Researcher: The target is ribosomal protein S8 from Pelagomonadales: MSSSQIVNFVSAISNAAKSPNYSFFWPRSKTIFEVLKILKKEGYITHFQVCKNKEKDFFEIFLKRSDSVGRTNQFKVISKPSLEKRFSKKDVWKFSTHIGMFILSTPFGILSDREAKLLGTGGEVLLYVC

The starting nanobody, numbered sequentially along its chain, is: DVQLVESGGGLVQPGGSLRLSCAYSGSTDSIDYMDWYRQAPGKERELVAGINLRSTDYADSTNYADSVKGRFTISRDSAKNTVYLQMNSLKPEDTAVYYCNALPKRGYYYLAYWGQGTQVTVSS

Predicted starting complex, target first:
Amino acid sequence: MSSSQIVNFVSAISNAAKSPNYSFFWPRSKTIFEVLKILKKEGYITHFQVCKNKEKDFFEIFLKRSDSVGRTNQFKVISKPSLEKRFSKKDVWKFSTHIGMFILSTPFGILSDREAKLLGTGGEVLLYVC
Amino acid sequence: DVQLVESGGGLVQPGGSLRLSCAYSGSTDSIDYMDWYRQAPGKERELVAGINLRSTDYADSTNYADSVKGRFTISRDSAKNTVYLQMNSLKPEDTAVYYCNALPKRGYYYLAYWGQGTQVTVSS
Repeated sequence: MSSSQIVNFVSAISNAAKSPNYSFFWPRSKTIFEVLKILKKEGYITHFQVCKNKEKDFFEIFLKRSDSVGRTNQFKVISKPSLEKRFSKKDVWKFSTHIGMFILSTPFGILSDREAKLLGTGGEVLLYVC
Repeated sequence: DVQLVESGGGLVQPGGSLRLSCAYSGSTDSIDYMDWYRQAPGKERELVAGINLRSTDYADSTNYADSVKGRFTISRDSAKNTVYLQMNSLKPEDTAVYYCNALPKRGYYYLAYWGQGTQVTVSS
């Protein structure tokens, strides 16, 4: 369930990153809210805000503009419904020094790799961004 | 760029104490986390202690490997741009090269910064 939502979200944000648009909309959800908070805090998106329409809430998500050489952040799904991927506590220590960031689902909630390191936990690896 | 200089390593007898220092310079306002790692000969590099330097939630929160908890203390002096590892009740198994590691703010193009390491040897 969460992995399926993550797959669709990664597809949407990756497509938005390749287009000239600087923002896109996504239906409000608890899981994506937690992911967006991490992305904003770590500098992978500029900002997001809650928008309302007649029927329900949406996020409006603002991407970073590409730099002078056209570079944009790359988002990858890690854990899929058909193939779950998990990091142990040691894995989190090892990979938290890498150039990009893993986002994990843990017993403490949705966390970045560095947050999981500080809390001493592993978890299901949802996505990677660099 | 961020530059890291470790100091304070040496030879000490079991039960002794050492304080390691990691002075950081350069683009220091971009550093979010500082960690100490260690590597014994033939072993993987492992986390010893970490400290969150971000000014947001959980500022100055710390984490320790189970093997050092209660014996080691990580701290910072932001006025001196220095992170310390106070190591008490040292054991022979603490013998390793200790590395300071700085994790900058994330975004497009950054890498973790590593010091050159300082040797700690605990033997009689």

Modeller: Every structure and every effect on binding discussed here is a computed prediction, not a measurement.

Researcher: What does p.Gly107His, in the binder's CDR3 loop, do?

Modeller: The predicted effect is negative. Gly107 lies at the edge of contact with the target's Glu42, Gly43, Tyr44, Lys64 and Asn73, and with histidine the binder has no reliable placement. There may be too little room for a ring, or the loop may need glycine's flexibility.

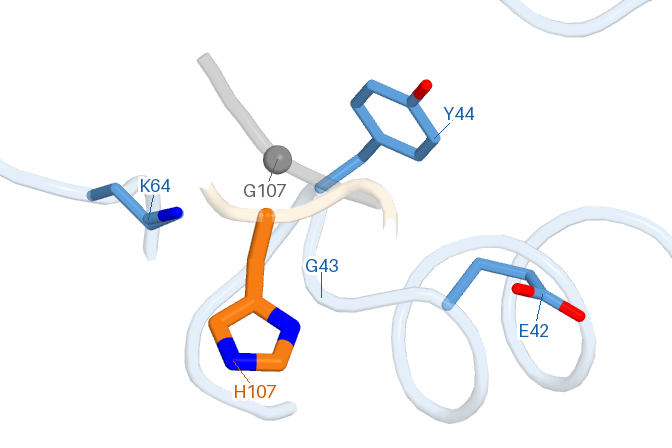
The site of p.Gly107His, with the old residue gray, the new one orange, and target Glu42, Gly43, Tyr44 and Lys64 blue. The close-ups each come from a single predicted structure, whose polar contacts are dashed; a bond that most other predictions lack is treated as absent in the text.

Researcher: How about p.Leu103Met, in the same loop?

Modeller: This also has a negative predicted effect. Leu103 rests against the target's Thr97 and Arg114, whereas the methionine candidate cannot be positioned with confidence. Both side chains are hydrophobic, so leucine's branched, less flexible shape may be what matters.

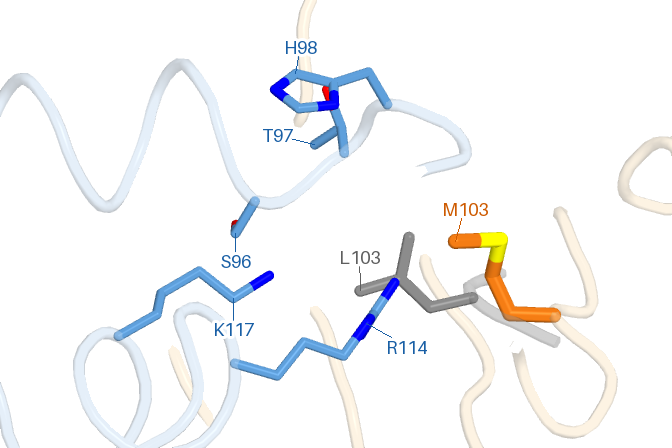
The replacement p.Leu103Met beside target Ser96, Thr97, His98, Arg114 and Lys117.

Researcher: And p.Ala112Met, further along CDR3?

Modeller: Against the starting design, the predicted effect is negative. Ala112 only grazes the target's Thr97, and methionine leaves the binding arrangement uncertain. A long side chain might crowd this spot, though so faint a contact explains little.

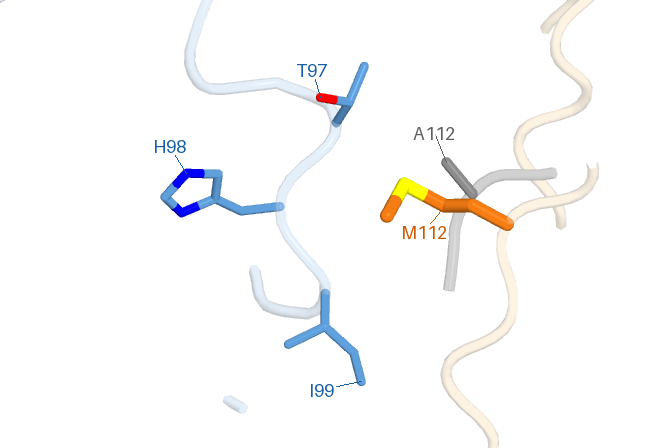
A view of p.Ala112Met with target Thr97, His98 and Ile99.

Researcher: What happens with p.Tyr33His in CDR1?

Modeller: It comes out negative in the prediction. Tyr33 lies against the target's Arg114, and no dependable complex emerges with histidine. Aromatic rings pair well with arginine's flat, charged end, and the smaller histidine ring is probably a poorer partner.

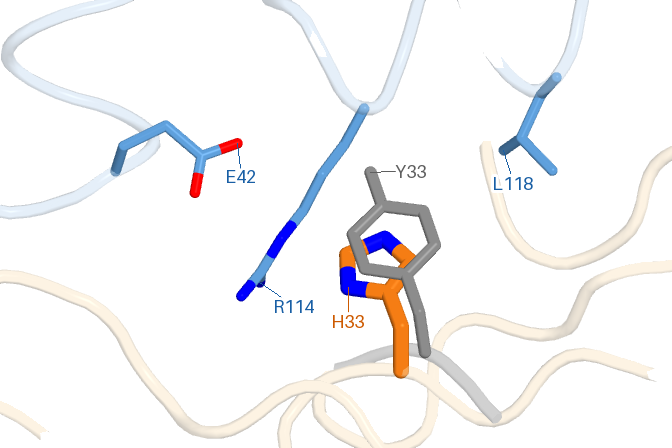
Target Glu42, Arg114 and Leu118 around p.Tyr33His.

Researcher: How does p.Tyr108Ile fare in CDR3?

Modeller: Its predicted effect is negative. Tyr108 leans on the target's Lys64, Thr72 and Asn73, while the isoleucine candidate's position is unresolved. A broad ring with a polar tip plausibly suits this polar patch better than a compact hydrocarbon does.

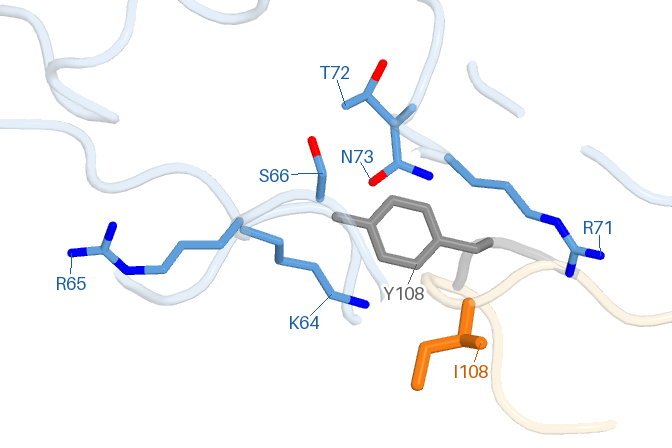
The replacement p.Tyr108Ile among target residues including Lys64, Arg71, Thr72 and Asn73.

Researcher: What about p.Asp35Glu in CDR1?

Modeller: The effect is predicted to be negative. Asp35 forms a salt bridge with the target's Lys117. Glutamate keeps the charge, yet gives no trustworthy placement, which suggests that one extra carbon puts the acid where it fits less well.

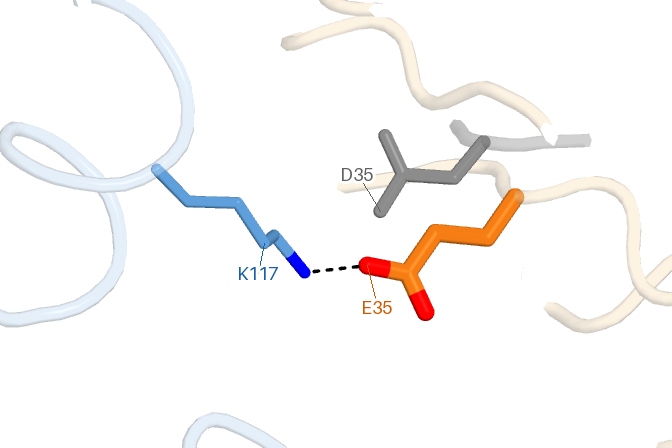
A close view of p.Asp35Glu and target Lys117.

Researcher: Back in CDR3, what does p.Leu103Ala give?

Modeller: A negative predicted effect. Alanine lacks most of the side chain that meets the target's Thr97 and Arg114, and the binder's position becomes doubtful. Taken with methionine, this suggests that the site needs both bulk and a suitable shape.

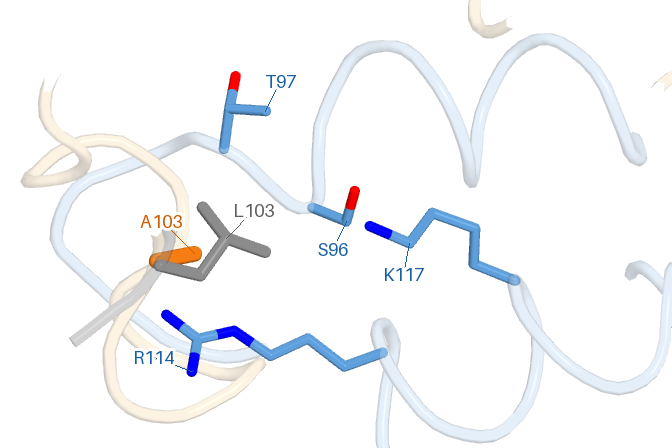
The p.Leu103Ala candidate laid onto the earlier design's pose, with target Ser96, Thr97, Arg114 and Lys117.

Researcher: And p.Tyr108Ser?

Modeller: Here too the predicted effect is negative. Tyrosine's packing against the target's Lys64, Thr72 and Asn73 gives way to an uncertain complex. Serine offers a hydroxyl without the ring, so polarity alone seems no more sufficient than isoleucine's hydrophobicity.

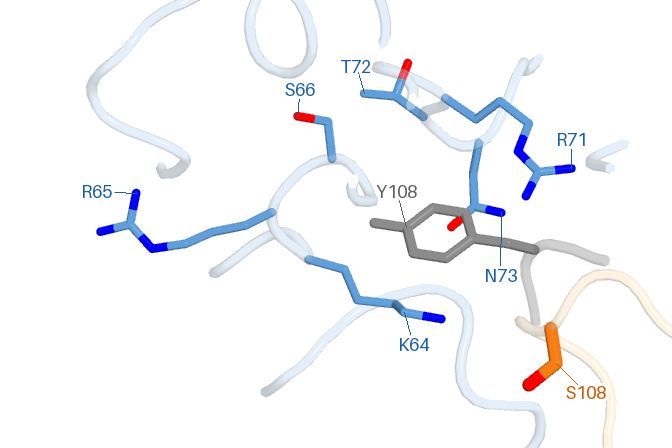
The site of p.Tyr108Ser, with target residues including Lys64, Arg71, Thr72 and Asn73.

Researcher: What comes of p.Tyr110Val, also in CDR3?

Modeller: The predicted effect is neutral, so the starting design remains the best design so far. Tyr110 only skims the target's Ile99 and Arg114, and valine still brushes Ile99. In this arrangement the ring apparently contributes little.

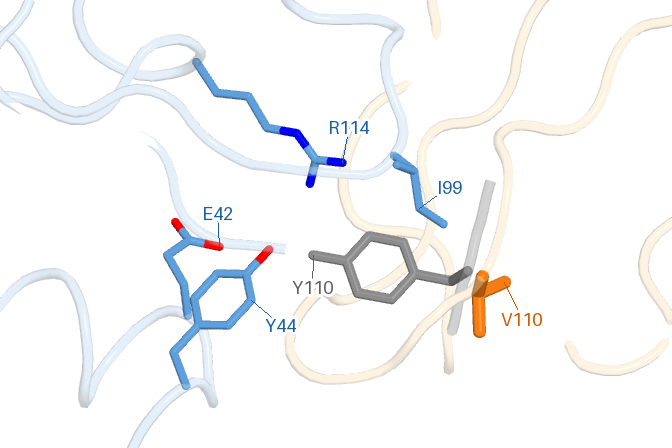
The replacement p.Tyr110Val with target Glu42, Tyr44, Ile99 and Arg114.

Researcher: What does p.Gly50Ile do in CDR2?

Modeller: The predicted effect is strongly positive, and this becomes the best design so far. Gly50 has no lasting contact with the target, but isoleucine nestles against its Trp93, Arg114, Lys117 and Leu118. Tryptophan, leucine and the hydrocarbon stems of the two basic residues offer a greasy surface that a branched side chain can cover.

The binder also shifts. Its Asp35 switches salt-bridge partner from target Lys117 to Arg114, and its framework residues Asn63 and Ala65 reach target Trp93. Binder Leu103 loses its packing against target Arg114, and binder Pro104 loses its backbone hydrogen bond to that residue. The gain probably reflects both the filled space and the new seating.

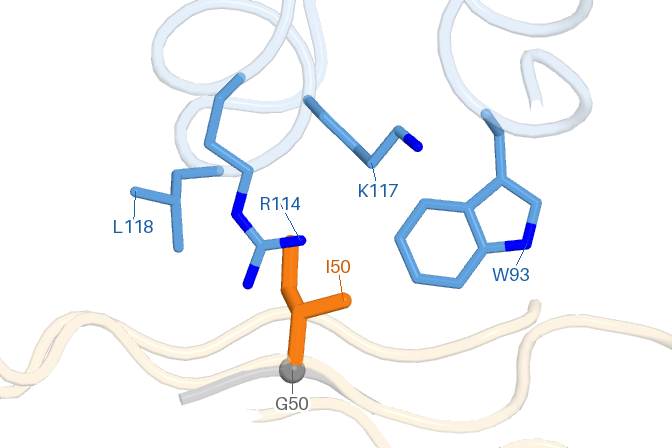
Target Trp93, Arg114, Lys117 and Leu118 around p.Gly50Ile.

Researcher: With Ile50 carried forward, how does p.Arg106His in CDR3 compare?

Modeller: Its predicted effect is negative. Arg106 makes salt bridges with the target's Glu42 and Asp113, a backbone hydrogen bond to Glu42, and close contact with Tyr44 and Met101. Histidine hardly reaches even Glu42, and binder Asn52 also loses contact with target Leu118. Being shorter and mostly uncharged, histidine presumably cannot link the two acids.

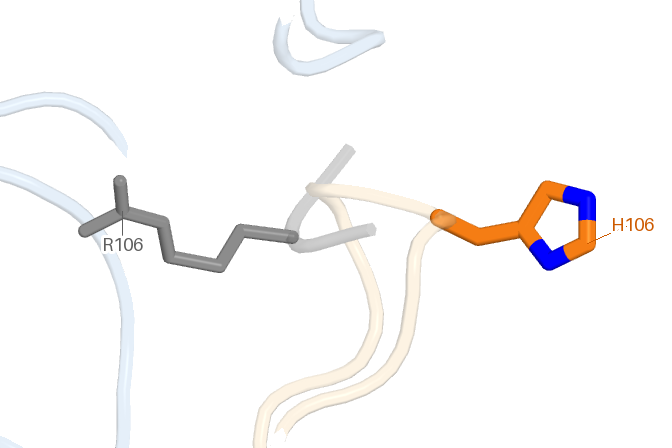
The site of p.Arg106His, with the old binder laid onto the new pose.

Researcher: And p.Ser55Pro in CDR2?

Modeller: That is neutral in the prediction and is not kept. Neither serine nor proline touches the target consistently, and the loop seems to tolerate the stiffer backbone without benefiting from it.

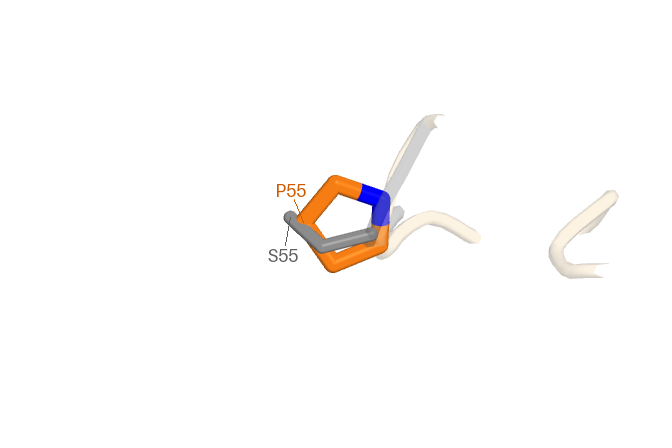
A view of p.Ser55Pro, with no target residue near enough to draw.

Researcher: What about p.Leu103Ile in CDR3?

Modeller: The predicted effect is positive, so Ile103 joins Ile50 in the best design so far. Since the shift, Leu103 only brushes the target's Thr97 and Arg114, whereas isoleucine sits against its His98. Binder Tyr58 also gains contact with target Leu118, and binder Lys105 with target Gly43. Moving the branch nearer the backbone may steady the loop while preserving hydrophobic bulk. Methionine and alanine were judged before the shift, so they are not directly comparable.

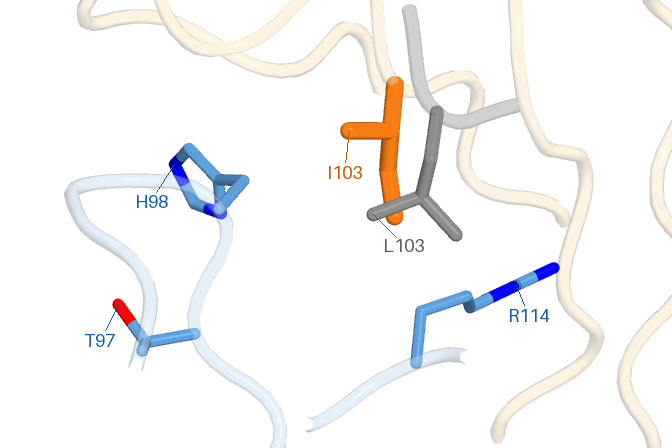
The replacement p.Leu103Ile beside target Thr97, His98 and Arg114.

Researcher: On that design, what does p.Asp35Gln do in CDR1?

Modeller: It has a strongly negative predicted effect. Asp35 now pairs with the target's Arg114, and the glutamine candidate has no reliable placement. Glutamine is both neutral and longer, so the lost salt bridge is a likely cause, though size may contribute.

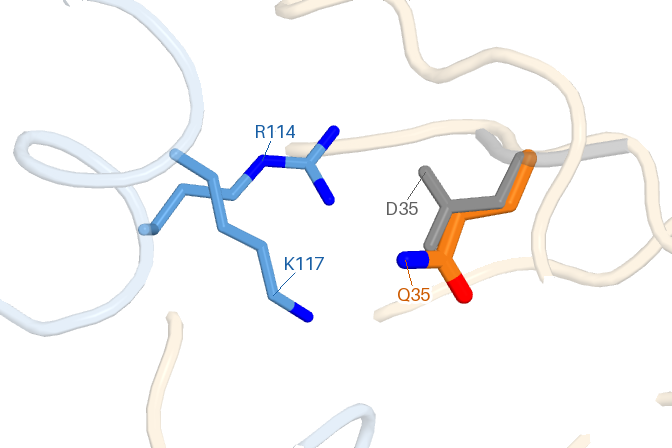
The p.Asp35Gln candidate laid onto the earlier design's pose, with target Arg114 and Lys117.

Researcher: And p.Asp35Tyr?

Modeller: Again the predicted effect is strongly negative. Tyrosine cannot supply the salt bridge to target Arg114, and no convincing complex emerges. Together with glutamate and glutamine, this points to a need for a side chain that is both short and acidic.

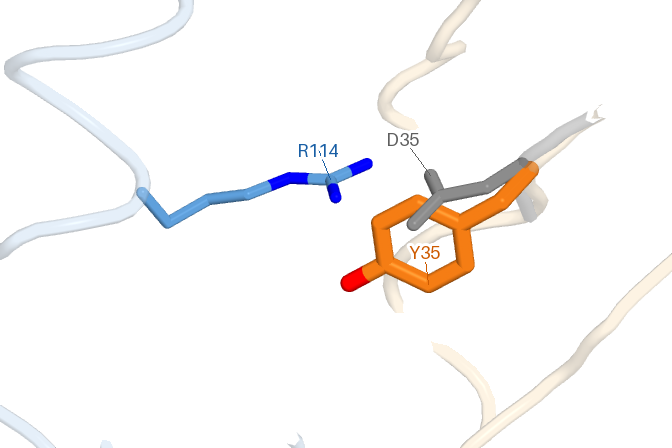
The p.Asp35Tyr candidate laid onto the earlier design's pose, with target Arg114.

Researcher: Which design is best overall?

Modeller: The one carrying p.Gly50Ile and p.Leu103Ile. Its predicted binding is far better than the starting design's, and its interface is modelled with confidence. Its sequence is: DVQLVESGGGLVQPGGSLRLSCAYSGSTDSIDYMDWYRQAPGKERELVAIINLRSTDYADSTNYADSVKGRFTISRDSAKNTVYLQMNSLKPEDTAVYYCNAIPKRGYYYLAYWGQGTQVTVSS

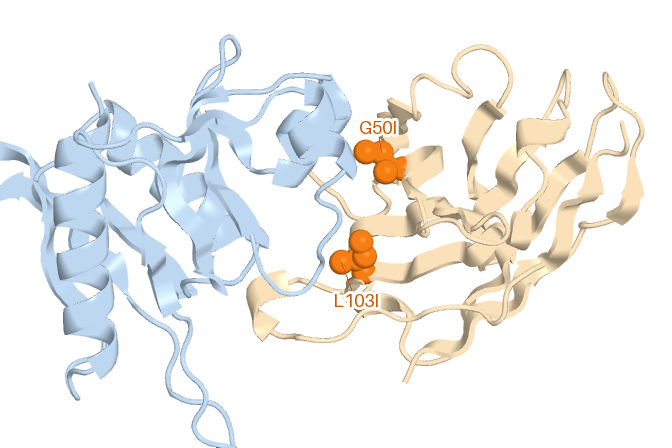
The whole final complex, with the target pale blue, the binder pale orange, and binder Ile50 and Ile103 as orange spheres.

Researcher: What does this target want from a binder?

Modeller: The predictions favor a branched hydrophobic side chain at binder position 50, covering the target's Trp93, Arg114, Lys117 and Leu118. The binder's Leu47, Tyr58, Asn63 and Ala65 extend that cover. Target Arg114 appears central, meeting a short acid at binder position 35 and a tyrosine ring at 33.

In CDR3, they favor isoleucine at 103 against target His98, and arginine at 106 to reach target Glu42 and Asp113. Glycine at 107 and tyrosine at 108 are also preferred, although their alternatives were judged only in the starting arrangement.

The replacements at binder positions 55 and 110 make little difference. The predictions argue against lengthening or neutralizing the binder's Asp35, trading its Tyr33 or Arg106 for histidine, removing the ring at 108, using alanine or methionine at 103, and adding bulk at 107 or 112.